Mutational analysis of a minibinder against a YecA family protein

Target, a YecA family protein from Betaproteobacteria: MAPPSLTPLSDADIQQLESQLDALPEPLQPLDISALDGYLCGVLLQPRRVAAEKWQRFVVDVDGQPAPGGPALNELQALVLRRHAEIDAAIAQRAWFDPWVYQLDDADDPSESLLPWVAGFAAAMDHFPALMDLDAPELVEPLALVYMHFPPEDLEDADALLEVIETLEPPADLPEAVQDLVRALMLMADVTRPRAPAPRLAQRPAPRRGPPRRLGGGPRGR

Starting design, a 93-residue minibinder: MTEQDRKDIEELEQDPDVAALFAELQKPKIESATLAKKLGKAFDKVVGDKELTKKLVKIAGLYIKQTEDEAASRRHLLYLYLADYQARKRKQR

A model of the two together, with the target as the first chain:
């Protein structure tokens, strides 16, 4: 099997992926495009690499029921693997990538737009608990930057996380929230995917906060 | 569950699809496909009303968190959040 392309998905590719997810037959409950992106980030941040066979099943159905085989499923899986490879490379390099967040014109705050993405991230934590089981104190702040977008009543039994969330200033707008989200992923990666020592001539600086690169954005980039 | 939550439940349950969802959420054992279908129907009924949609999300979340199985509860919260978004997509079609 050929390795997945590292070329980022075009807007047309993203639309095709969304359409193919929507076309999956009942009773399947596939991830939407934004939740898929959050899910892939959560999978890629696990301290041990999750095999593709284990995580792909939850893309087409949140409980992992199989989808009908055939060319349409193969095309869907190929697009997902390309995005997975793009995010994998960005995390490895601590480089910015543009998350697929839904931009809701009538949102009261950024959290409303981010909730599908964060729900997908949380699904990865549920299916693959190794990151959360580390119980590492260094993970609390970056997890808080992600989970602050959940309704607080949905974060039961996470007192340490809730305490940190209460200390965070809410982002002023969606671009700032997205910037904080990507920074949080890179901070988690420093714990779960620590960089090997690089030759001094080739060492790259850690990612720093910067404006989101939102040229048309994820699923809503029109 | 607060007094305001009880008022919101009474308002929401006037719609039979929402009432059917709340009844499903109170069962001791919830089948995923049945829950997903009832979530979709309930969210389709409220999708044009932003305040009612927020109330539905909050109340359904409260019911979901009352279940004994924490792993199932977290998966059901995922279904809840995705159902809101999917109803918005269906309305746009």
């Amino acid at each position: 099997m050929a390795p997945p392309s590292l070329t980022p998905l075009s807007d047309a590719d993203i639309q095709q992926l969304e359409s193919q997810l929507d076309a999956l037959p009942e009773p399947l409950q596939p991830l939407d495009i934004s939740a898929l992106d959050g899910y892939l980030c959560g999978v890629l941040l696990q301290p041990r690499r999750v095999a593709a066979e284990k995580w792909q099943r939850f893309v087409v159905d949140v409980d992992g029921q199989p989808a009908p085989g055939g060319p349409a499923l193969n095309e869907l899986q190929a697009l997902v693997l390309r995005r997975h490879a793009e995010i994998d490379a960005a995390i490895a390099q601590r480089a910015w990538f543009d998350p697929w967040v839904y931009q809701l014109d009538d949102a009261d705050d950024p959290s409303e737009s981010l909730l599908p993405w964060v729900a997908g991230f949380a699904a990865a934590m549920d299916h693959f608990p190794a990151l959360m089981d580390l119980d590492a104190p260094e993970l609390v702040e970056p997890l808080a930057l992600v989970y602050m977008h959940f309704p607080p009543e949905d974060l039961e039994d996470a007192d340490a996380l809730l305490e940190v969330i209460e200390t965070l200033e809410p982002p002023a707008d969606l671009p700032e929230a997205v910037q904080d989200l990507v920074r949080a992923l890179m901070l988690m990666a420093d714990v779960t995917r620590p960089r090997a020592p690089a030759p001094r001539l080739a060492q790259r600086p850690a990612p720093r906060r910067g404006p989101p690169r939102r040229l048309g954005g994820g699923p809503r980039g029109r | 569950m607060t007094e305001q939550d009880r008022k919101d439940i009474e308002e929401l349950e006037q719609d039979p699809d929402v009432a059917a969802l709340f009844a499903e959420l109170q069962k001791p054992k919830i089948e995923s496909a049945t829950l997903a279908k009832k979530l979709g129907k309930a969210f389709d009924k409220v999708v044009g009303d932003k305040e009612l949609t927020k109330k539905l999300v909050k109340i359904a979340g409260l019911y979901i968190k009352q279940t004994e199985d924490e792993a199932a509860s977290r998966r059901h919260l995922l279904y809840l959040y995705l159902a809101d978004y999917q109803a918005r997509k269906r309305k746009q079609r």

The site spans helices and loops of the target, mixing hydrophobic and aromatic residues, such as Val62, Tyr102 and Leu115, with many acidic ones. The binder meets it mainly through helix 5, with further contacts from helices 3 and 4. All structures and binding effects described here are computed rather than measured. Each variant is built on and compared with the best design so far, called the reference.

K89N alters binder Lys89 on helix 5, which forms a salt bridge with target Glu18. Swapping in K89N is predicted to leave a much weaker binder. The variant cannot be placed reliably on the target, so its contacts are unknown, but a short, neutral asparagine presumably cannot replace the charge pair.

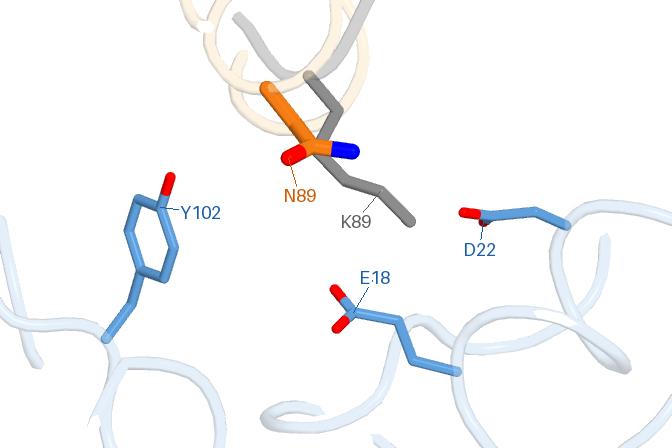
K89N near target Glu18, Asp22 and Tyr102, with the old side chain gray, the new one orange and target residues blue. Only one of the repeated predictions is pictured each time, with dashes for its possible hydrogen bonds; the text goes by what most predictions agree on, which may be fewer bonds.

Y81A truncates Tyr81 on helix 5, which lies against target Leu115, Phe150 and Pro151 and hydrogen-bonds to Asp154. Carrying Y81A, the design is expected to bind far more weakly than the reference. No dependable model of the complex emerges. Alanine lacks both the ring and the hydroxyl, so packing and hydrogen bonding are probably lost together.

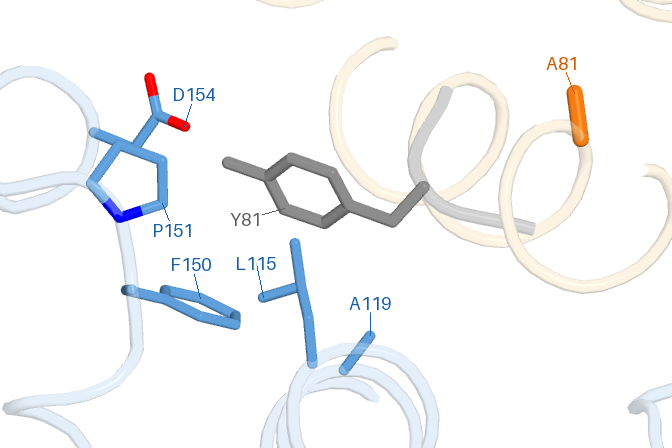
Y81A near target Leu115, Phe150, Pro151 and Asp154.

L82Q replaces Leu82 on helix 5, which only grazes target Leu31, Asp32, Ala35 and Val62. In predicted binding, this variant far outperforms the reference, and L82Q is carried forward. Gln82 rests against target Leu31 and Asp32 and hydrogen-bonds to the Asp32 backbone. Binder Tyr85 also gains contacts with target Ser34, Ser113 and the Tyr102 backbone. The amide likely satisfies a backbone polar group that leucine cannot, helping to seat the helix.

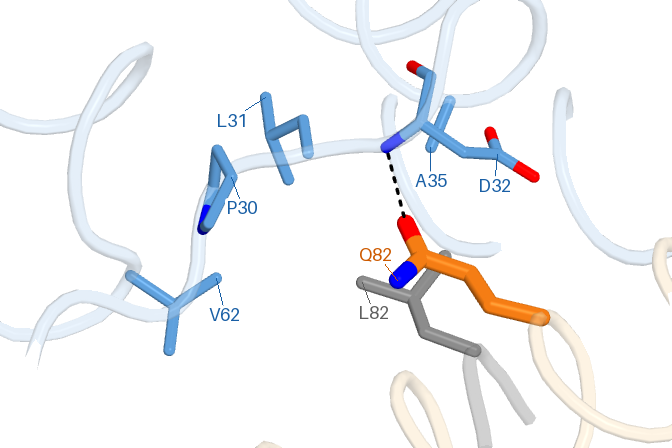
L82Q near target Leu31, Asp32, Ala35 and Val62.

E70H changes Glu70 on helix 5, whose negative charge lies close to target Glu156 and Asp157. The E70H variant is predicted to bind about as well as the reference, which stays unchanged. His70 contacts Glu156. Removing the apparent repulsion brings no clear gain, perhaps because solvent already screens these charges.

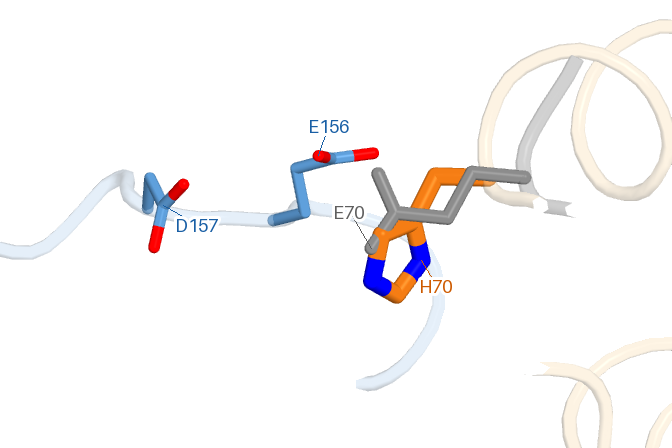
E70H near target Glu156 and Asp157.

S32T adds a methyl group to binder Ser32 on helix 3, a residue in marginal contact with target Gln29 and Asp63. The calculations class S32T as affinity-preserving, and it is not adopted. Thr32 meets Gln29 and hydrogen-bonds to Asp63, while binder Gln82 loses contact with target Leu31. These small changes may offset each other or simply matter little.

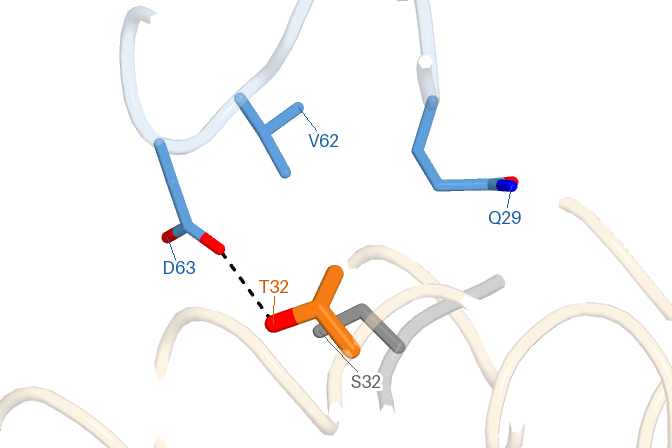
S32T near target Gln29, Val62 and Asp63.

K54Y+L77I changes Lys54 on helix 4, which pairs with target Asp108, and Leu77 on helix 5, which leans on target Asp154. Modelled binding under K54Y+L77I is impaired. Tyr54 finds no lasting partner, Ile77 scarcely reaches Asp154, and binder Gln82 loses target Leu31. The missing salt bridge is a plausible cause, although neither mutation is tested alone.

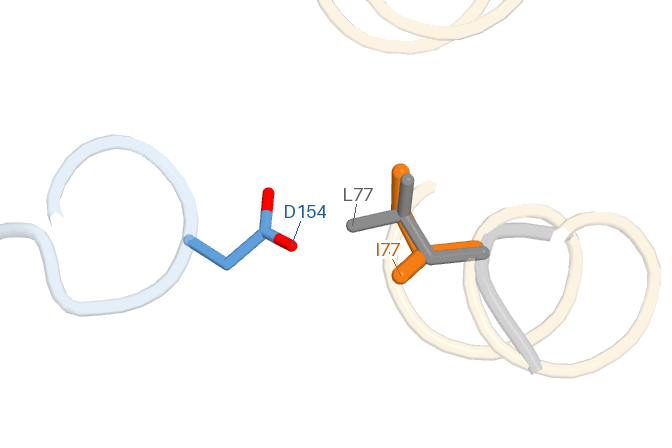
L77I near target Asp154.

Q92R replaces Gln92 at the end of helix 5. This glutamine fits against target Tyr102, Leu104 and Asp105, hydrogen-bonding to the Tyr102 and Asp105 side chains and the Gln103 and Asp105 backbone. Introducing Q92R is expected to weaken binding. Arg92 makes no persistent contact, and binder Tyr85 loses target Ser113. An amide both donates and accepts hydrogen bonds, which probably suits this loop better than arginine's longer, donor-only side chain.

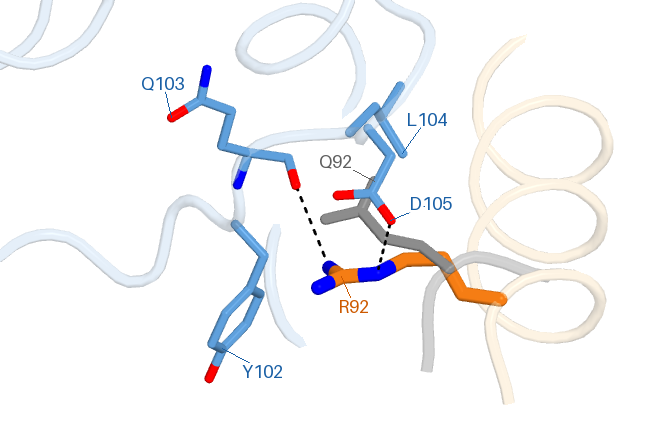
Q92R near target Tyr102, Gln103, Leu104 and Asp105.

K65R alters Lys65 on helix 4, a salt-bridge partner of target Asp154. With K65R, the design is predicted to be a stronger binder and becomes the reference. Arg65 keeps the bridge and adds packing against target Glu153, although binder Leu77 loses its contact with Asp154. The broad guanidinium group may engage this acidic patch more fully than lysine's amine.

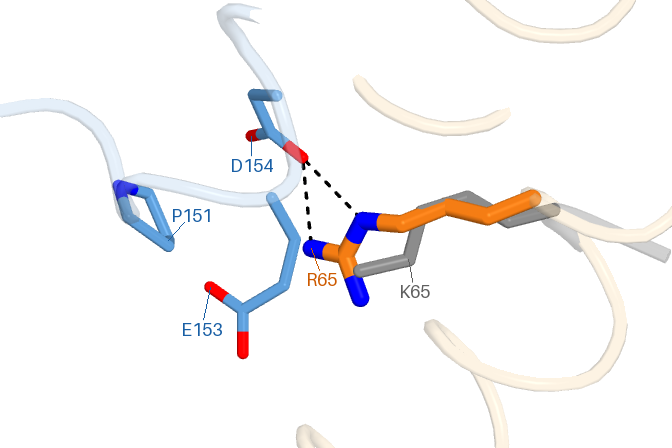
K65R near target Pro151, Glu153 and Asp154.

A33V enlarges binder Ala33 on helix 3, which touches target Pro27. The A33V variant binds about as well in the predictions and is not kept. Val33 reaches target Glu26 as well as Pro27, and binder Tyr81 gains contact with target Phe150. However, binder Ala36, Gln82 and Gln86 lose packing against target Gln29, Leu31 and Asp32, respectively, so the extra bulk seems only to redistribute contacts.

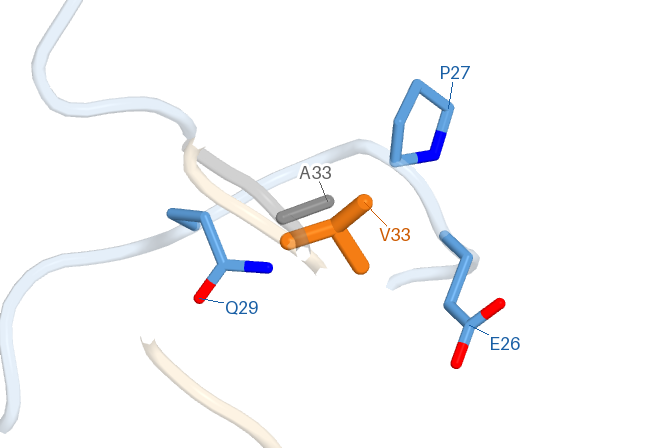
A33V near target Glu26, Pro27 and Gln29.

R74E+Q92I changes two helix 5 residues: Arg74, which forms a salt bridge with target Asp126, and Gln92, which hydrogen-bonds to the target loop from Tyr102 to Asp105. This variant is computed to be strongly affinity-lowering. Glu74 puts a negative charge beside Asp126, while Ile92 lies against target Ile33, Trp100 and Tyr102 without glutamine's hydrogen bonds. New hydrogen bonds form elsewhere, but binder Lys37 loses its bridge to target Glu26. Repulsion and the lost loop bonds may both contribute, in unknown proportions.

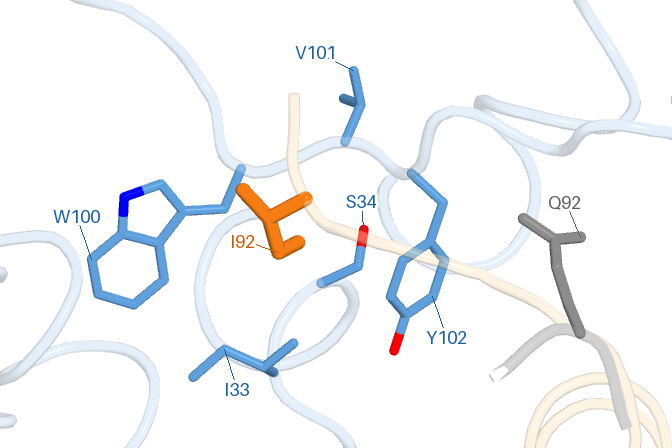
Q92I near target Ile33, Trp100 and Tyr102.

Y85L replaces Tyr85 on helix 5, which nestles among target Ser34, Tyr102, Leu104, Ser113 and Pro116 and hydrogen-bonds to the Tyr102 backbone. Predicted binding under Y85L is severely impaired. Leu85 touches target Asp32, Tyr102 and Pro116 but cannot make that bond, and binder Gln82 loses its own bond to the Asp32 backbone. Hydrophobicity alone appears insufficient without tyrosine's reach and hydroxyl.

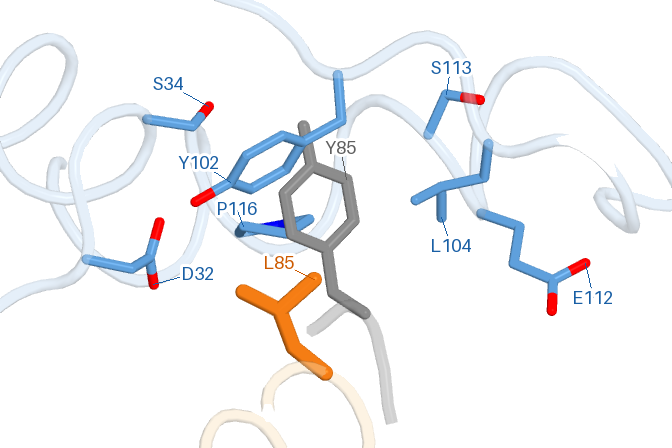
Y85L near target Asp32, Ser34, Tyr102 and Pro116.

Y85K puts lysine in place of the same tyrosine, with its ring contacts and bond to the target Tyr102 backbone. Swapping in Y85K is predicted to leave the binder far weaker. Lys85 runs along target Tyr102, Leu104, Glu112 and Pro116 and hydrogen-bonds to the Glu112 backbone. The binder shifts, and its Gln86 and Gln92 lose hydrogen bonds to target Asp32 and Tyr102, respectively. Together, the two replacements suggest that a rigid ring with a polar tip helps keep neighboring contacts aligned.

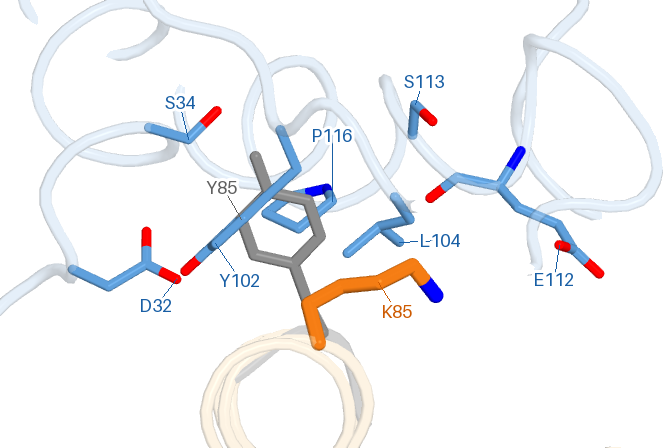
Y85K near target Tyr102, Leu104, Glu112 and Pro116.

V57F+S73R changes Val57 on helix 4 and Ser73 on helix 5, neither of which consistently touches the target. Carrying both mutations, the design is expected to bind more strongly than the reference and replaces it. Phe57 reaches target Leu115, whereas Arg73 has no stable target partner. Binder Leu77 regains target Asp154, Tyr81 trades target Pro151 for Ala119 and Phe150, and Gln82 loses target Leu31. Added hydrophobic packing is a plausible explanation, but arginine could also favor this acidic surface at a distance, and the two effects are not separated.

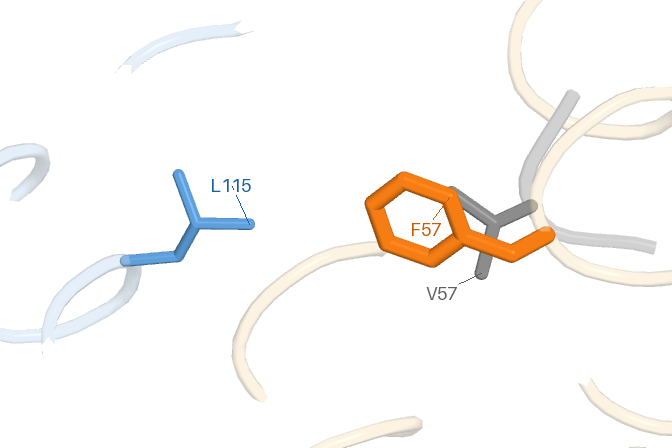
V57F near target Leu115.

R74N neutralizes binder Arg74, which lies against target Asp126 and forms a salt bridge with it. In computed binding, this variant matches the reference, and arginine is retained. Asn74 hydrogen-bonds to Asp126, and binder Glu70 no longer sits close to target Asp157. A neutral polar partner for Asp126 therefore seems sufficient.

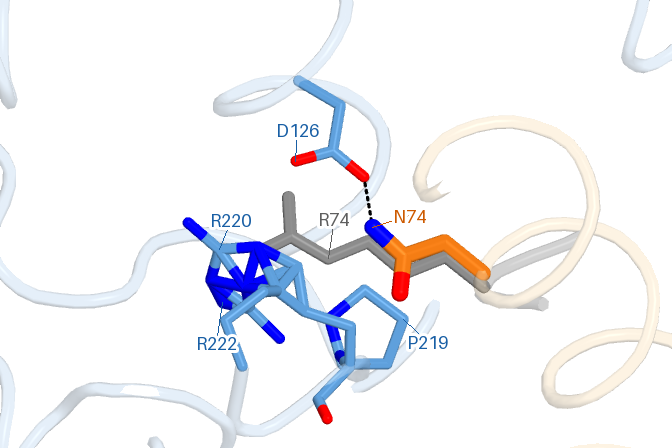
R74N near target Asp126, Pro219, Arg220 and Arg222.

E70H+R74K alters binder Glu70, close to the like-charged target Asp157, and binder Arg74, paired with target Asp126. The combination is predicted to be affinity-preserving and is not adopted. His70 touches and hydrogen-bonds to target Glu156, while Lys74 maintains the packing and salt bridge with Asp126. This agrees with the tolerance suggested by E70H and R74N.

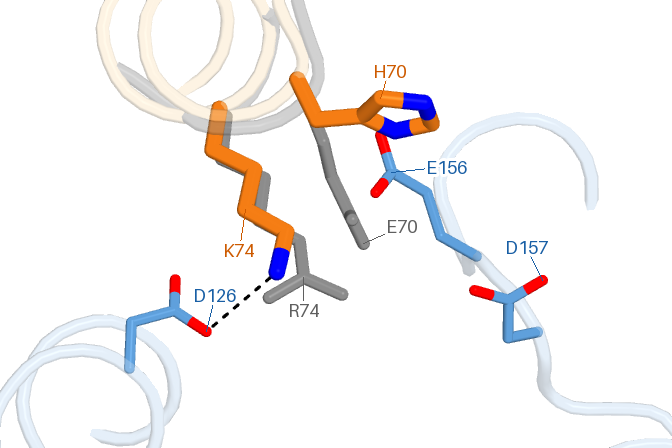
E70H+R74K near target Asp126, Glu156 and Asp157.

The best design overall carries V57F+K65R+S73R+L82Q and is predicted to bind far better than the start, with a confidently modelled interface. Its sequence is: MTEQDRKDIEELEQDPDVAALFAELQKPKIESATLAKKLGKAFDKVVGDKELTKKLFKIAGLYIRQTEDEAARRRHLLYLYQADYQARKRKQR

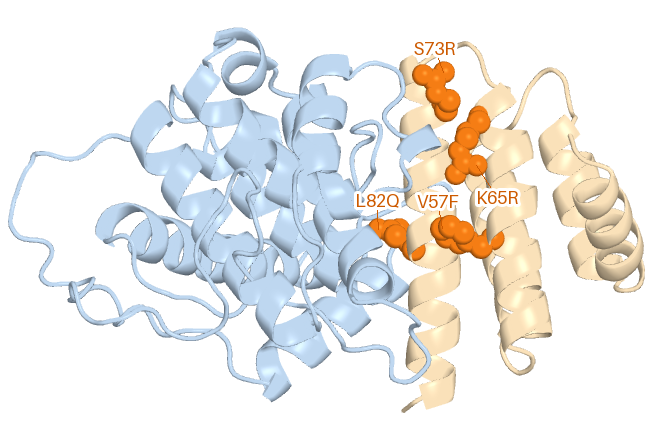
The final complex, with the target pale blue, the binder pale orange and side chains that differ from the start as orange spheres.

For this target, the predictions favor an interface carried by binder helix 5. Tyrosines at 81 and 85 combine ring packing with hydrogen bonds, and glutamines at 82 and 92 engage the backbone of target loops. Around them, the favored design meets target acids with basic side chains: Lys89 at Glu18, Arg65 at Asp154 and, less certainly, Lys54 at Asp108. Binder Phe57, beside target Leu115, and Arg73 are supported only as a pair. Binder positions 32, 33 and 70 tolerate the mutations tried without benefit, and position 74 accepts arginine, lysine or asparagine. The predictions argue against alanine at 81, leucine at 82, leucine or lysine at 85, asparagine at 89 and arginine at 92. They also disfavor K54Y+L77I and R74E+Q92I, each of which removes a basic partner from a target aspartate.